The binder covered a largely hydrophobic surface on a DUF1643 domain-containing protein from Eubacteriales: an exposed strand edge, with helices and loops on either side. A 63-residue minibinder, it laid one strand along that edge and a helix against each flank. All structures and binding effects described here were computed, not observed in experiments.

Target sequence: MSMANTIETNSTVKTTAVFSKNRKDRYLLKAEWDSNKKSFAIIMTFPSSADELTLNQTTMLVSNEAIKNDFGSVSIVNVFSSINNEAPKIDKTNTSIVMRECENADTIIVAYGRNTSHEEEKRTF

Starting binder: MKKKKRKAFIIYSESDNPAVKTPEFKEFMKRLLISFKNSNVDIGEGEGKGDLKEALKFLKLLN

## Round 1: F9K+I11V

Both positions lay on the binder's strand, where F9 made backbone hydrogen bonds to target I108 and V110, and I11 to V110 and Y112. With both changes introduced, the predicted verdict for binding was improvement, and this became the working design.

The backbone pairing survived, while binder V41 gained contact with target I108 and binder L52 with M44. The smaller or more polar side chains may have let the binder settle differently, but neither change was tested alone.

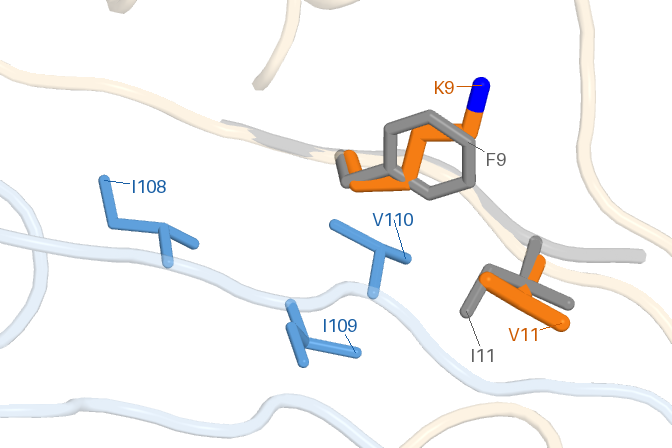
F9K+I11V near target I108, I109 and V110, with old side chains in gray, new ones in orange and target residues in blue. Only one of the repeated predictions is pictured each time, with dashes for its possible hydrogen bonds; the text counts only contacts that most of the models share.

## Round 2: N17I+F28Y

Binder N17, in a loop, touched target G113, while F28, on the first helix, packed against V79, I90, T95 and V98. The predicted effect on target engagement was a reduction, so the pair was dropped.

I17 touched R114 instead, and Y28 lost V98. A hydroxyl may be unwelcome in that mostly nonpolar pocket, though N17I could also have been responsible.

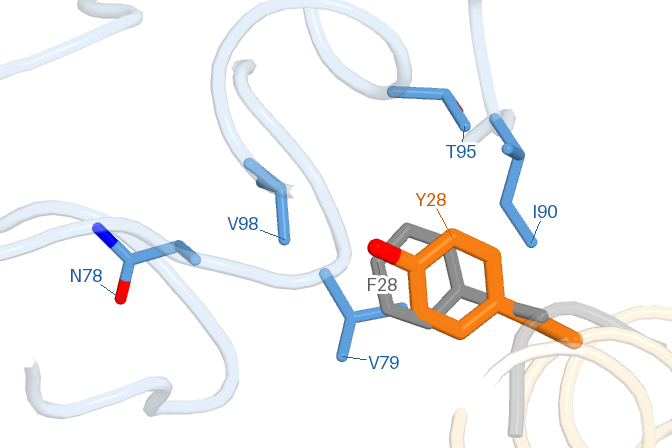
F28Y among target V79, I90, T95 and V98.

## Round 3: L59M

L59, on the binder's second helix, sat against target F40, E65, N69, F71 and I109. When introduced into the working design, L59M impaired predicted binding and was discarded.

Methionine reached A66 but lost I109, and nearby binder L56 lost F40. Leucine's branched shape probably filled this site better than a flexible chain did.

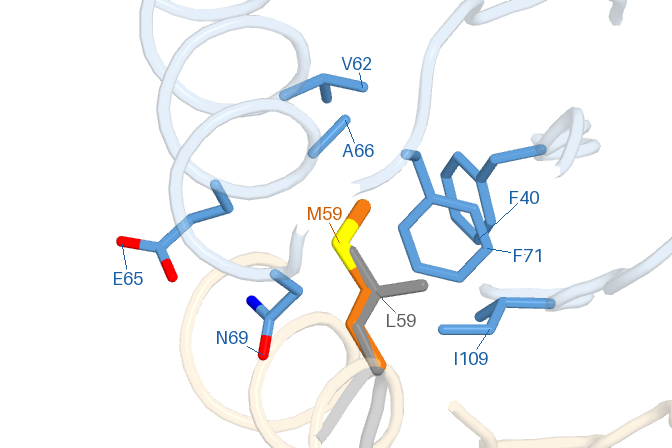
L59M with target F40, E65, A66, N69, F71 and I109.

## Round 4: F25G

The ring of F25, on the binder's first helix, lay against target V79, F80 and Y112. With glycine there, the computed verdict was severe impairment, and the change was rejected.

The binder could no longer be placed reliably on the target. Removing the ring likely emptied an aromatic pocket, and glycine may also have loosened the helix.

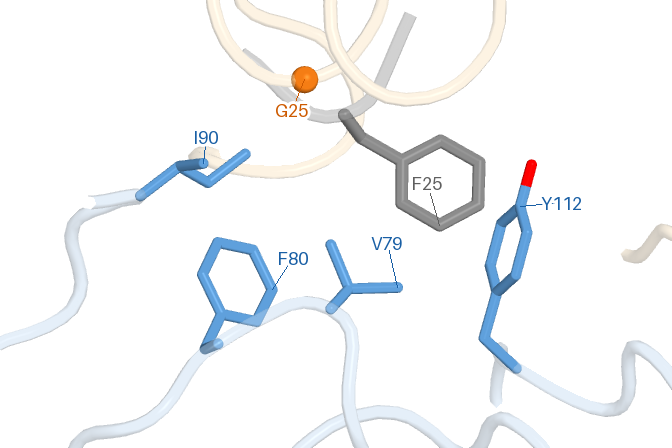
F25G beside target V79, F80, I90 and Y112.

## Round 5: Y12F

Y12, on the binder's strand, packed against target Y112. Modelled engagement was reduced with Y12F, so tyrosine stayed.

Phenylalanine still touched Y112, and a potentially repulsive approach between binder D16 and target E119 disappeared. The contacts did not explain the decline.

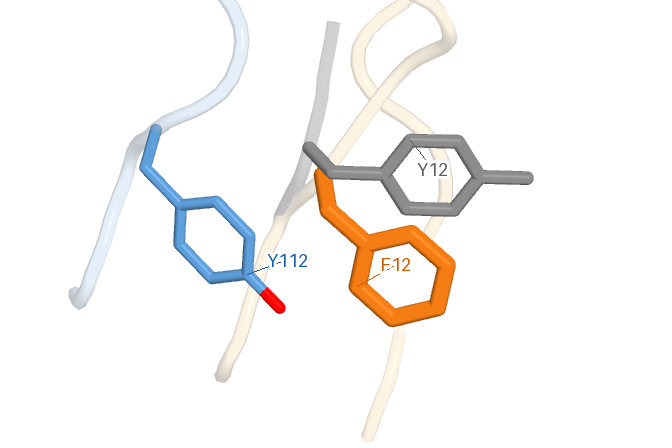
Y12F next to target Y112.

## Round 6: V20F+F36L

V20, in a binder loop, touched target Y112, and F36, on the first helix, covered C102, I108 and V110. Introduced together, these changes impaired predicted binding and were not kept.

F20 lay against T45 and G113 instead of Y112, while L36 only grazed C102 and I108. Leucine may have been too small for that patch, although the ring at position 20 could have contributed.

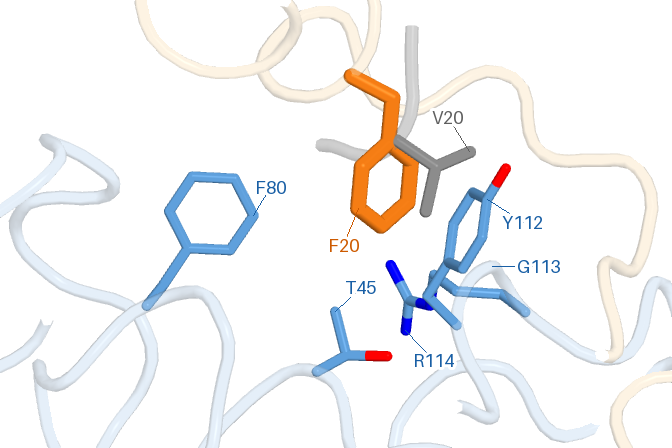
V20F near target T45, F80, Y112 and G113.

## Round 7: Y12S

This change replaced the binder's Y12 ring, which rested on target Y112, with a small polar group. With serine introduced, the predicted verdict was improvement, and Y12S joined the working design.

S12 still touched Y112, and binder E47 gained a hydrogen bond to that target residue. Removing the ring may have made room for this bond. Binder D16 again moved away from target E119, but it had also done so with Y12F, so that alone was an unlikely cause.

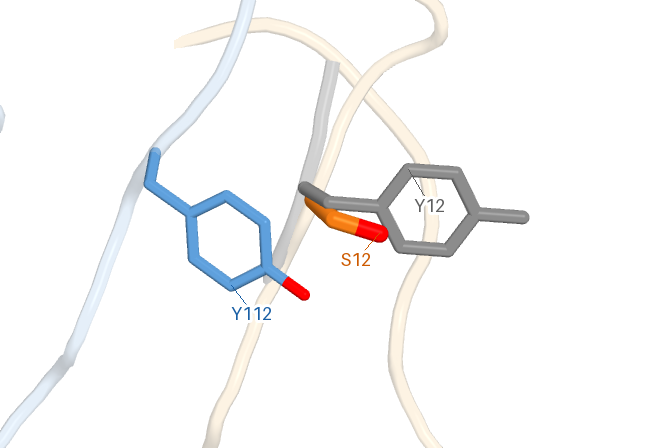
Y12S next to target Y112.

## Round 8: K60R

K60, on the binder's second helix, only brushed target N69 in the working design. Predicted engagement with K60R was comparable, and lysine was retained.

Arginine made the same marginal contact, suggesting that this peripheral site did not distinguish between the two positive side chains.

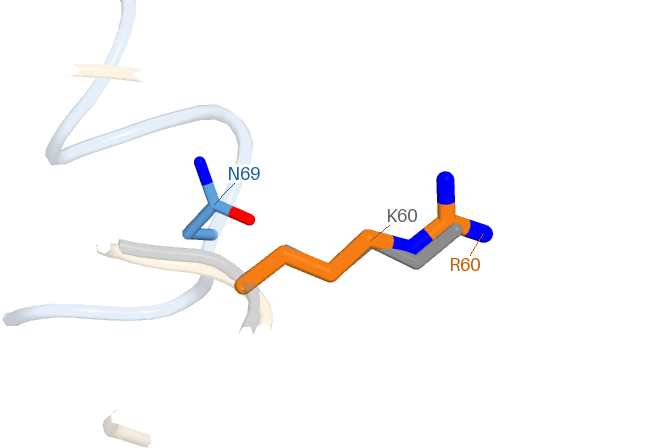
K60R near target N69.

## Round 9: F25H+S35F

On the binder's first helix, F25 packed against target V79, F80 and Y112, while S35 hardly reached M99. When introduced, the pair weakened computed binding and was set aside.

H25 kept the same partners, and F35 added packing on M99, C102 and E103. Histidine may have been too polar for its pocket, or phenylalanine too bulky at position 35. This round could not separate the two.

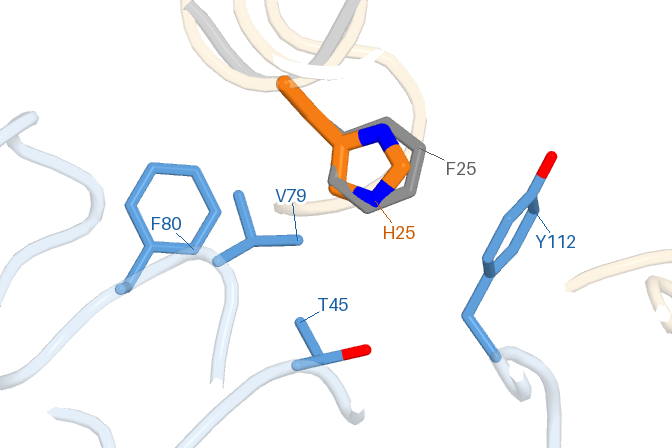
F25H with target V79, F80 and Y112.

## Round 10: V20I

Binder V20 rested on target Y112. With isoleucine in its place, the predicted verdict was essentially no change, so valine remained.

I20 kept Y112 and also reached G113. The loop apparently had room for another methylene but gained little from it.

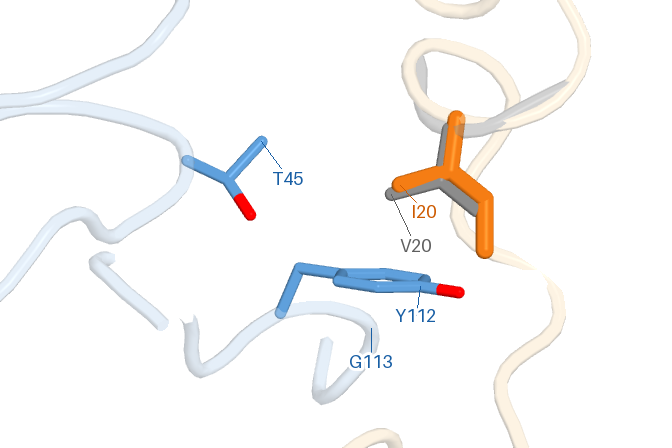
V20I near target T45, Y112 and G113.

## Round 11: L52A

L52, on the binder's second helix, packed against target M44, L61 and V62. Modelled engagement fell with L52A, which was dropped.

Alanine made only faint contact with those residues and T58, probably leaving a hydrophobic hollow underfilled. Binder G50 gained a backbone hydrogen bond to target Y112, but binder E47 lost its bond there.

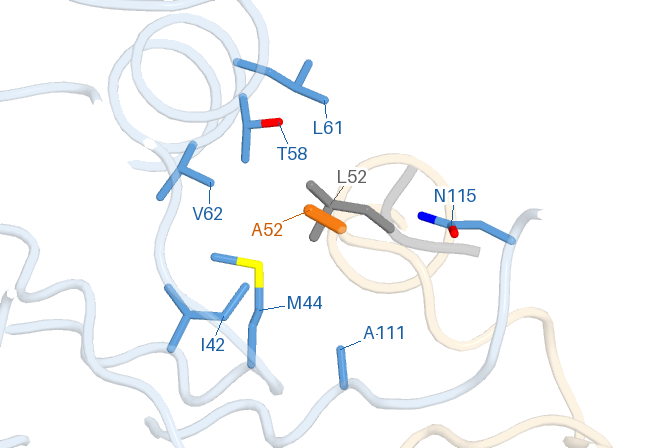
L52A among target M44, T58, L61 and V62.

## Round 12: K9W+S35F

Binder K9 paired through its backbone with target I108 and V110, and S35 lay just within reach of M99. Introduced into the working design, these changes impaired predicted binding, and neither was kept.

W9 preserved the pairing and F35 again covered M99, C102 and E103, but the bond from binder E47 to target Y112 was lost. Both pairs containing S35F had fared worse, casting suspicion on it without isolating it.

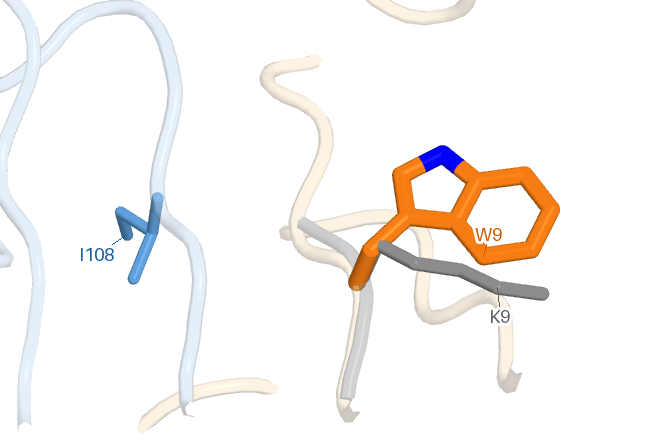
K9W beside target I108.

## Round 13: R6L

R6, in the loop before the binder's strand, hydrogen-bonded to the backbone of target C102 and E103, formed a salt bridge with E103 and touched D106. With leucine introduced, the computed verdict was a large impairment, and the change was rejected.

L6 held no stable contact, binder F36 lost target V110, and binder K5 came near the like-charged target K38. Leucine's side chain cannot donate hydrogen bonds, so the binder probably lost its hold on the end of this target helix.

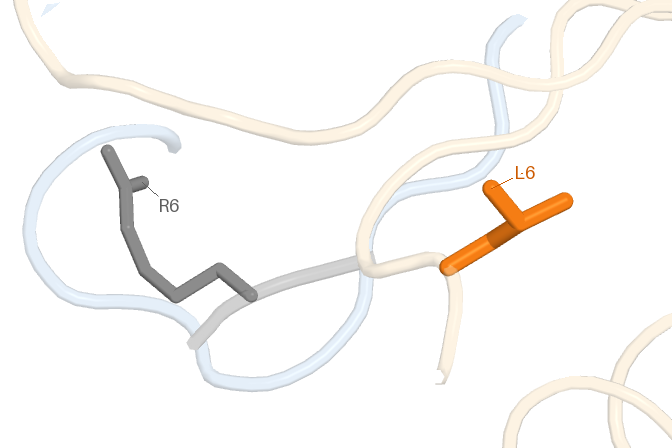
R6L, with the old binder laid onto the new pose and no target residue close enough to draw.

## Round 14: R6Q+F25H

Binder R6 bonded to the target helix end at C102 and E103, while F25 occupied the V79, F80 and Y112 pocket. Predicted engagement was reduced with this pair, and the working design stood.

Q6 lost the salt bridge but hydrogen-bonded to the backbone of C102, E103 and A105. H25 kept its neighbours. Either the lost charge or the more polar ring could have been costly, and F25H had now appeared in two unfavorable pairs.

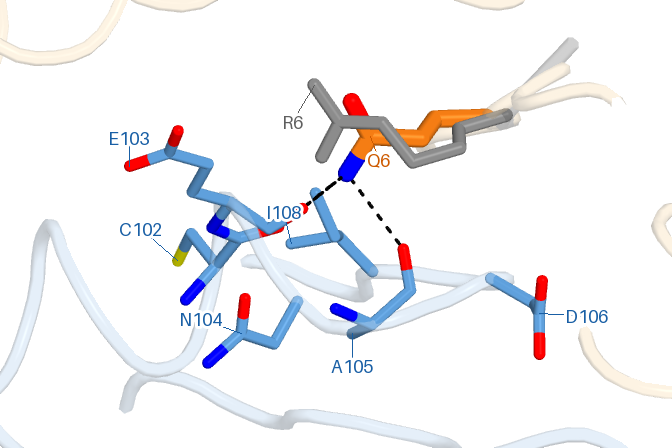
R6Q with target C102, E103, A105 and D106.

## Round 15: L59T

Binder L59 packed against target F40, E65, N69, F71 and I109. When introduced, L59T impaired modelled binding and was discarded.

Threonine kept F40 and I109 and hydrogen-bonded to N69, but lost E65 and F71. The new bond apparently did not repay the lost packing. As with methionine, leucine seemed the better fit.

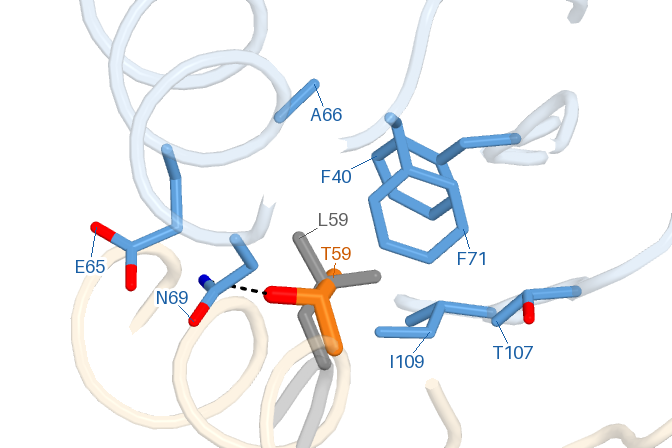
L59T with target F40, E65, N69, F71 and I109.

## Round 16: R6Q+E14D+F58Y

Binder R6 engaged target C102, E103 and D106. E14, in a binder loop, only grazed target R114, as F58 on the second helix did I109. With all three changes introduced, the predicted verdict was improvement, and they were carried forward.

Q6 again bonded to the backbone of C102, E103 and A105, while D14 and Y58 remained marginal. No single change could be credited. The salt bridge at position 6 appeared dispensable, however, which made F25H the likelier liability in round 14.

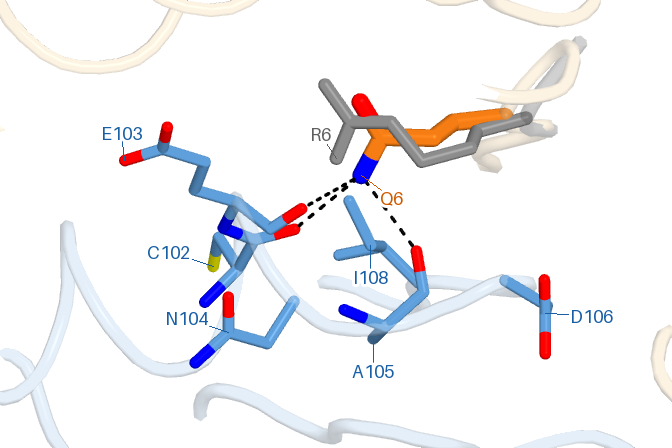
R6Q against target C102, E103, A105 and D106.

## The resulting design

The best design combined R6Q, F9K, I11V, Y12S, E14D and F58Y. Its predicted binding was far better than that of the starting binder, with a confidently modelled interface.

Final binder: MKKKKQKAKIVSSDSDNPAVKTPEFKEFMKRLLISFKNSNVDIGEGEGKGDLKEALKYLKLLN

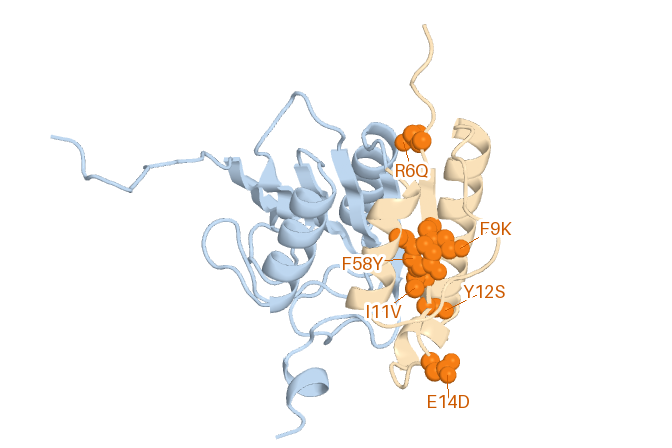
The final complex, with the target pale blue, the binder pale orange and side chains that differ from the start as orange spheres.

## What the target wanted

The predictions favored a binder strand, at positions 7 to 13, paired through its backbone with target D106, I108, V110 and Y112. Large rings were unnecessary at binder positions 9 and 12, and serine was preferred at 12. Position 6 needed a hydrogen-bond donor, such as glutamine or arginine, for the target backbone around C102 and E103.

On the flanks, the predictions favored hydrophobic side chains that fitted closely: binder F25 against target V79, F80 and Y112, L52 against M44 and V62, and L59 against F40, F71 and I109. Binder F28 and F36 also seemed worth keeping, though each was changed only in a pair. Conservative swaps at positions 20 and 60 made little difference.

The changes most to be avoided were glycine at 25 and leucine at 6, followed by alanine at 52, methionine or threonine at 59 and phenylalanine at 12. Histidine at 25 and phenylalanine at 35 remained suspect, and extra contacts alone did not guarantee better predicted binding.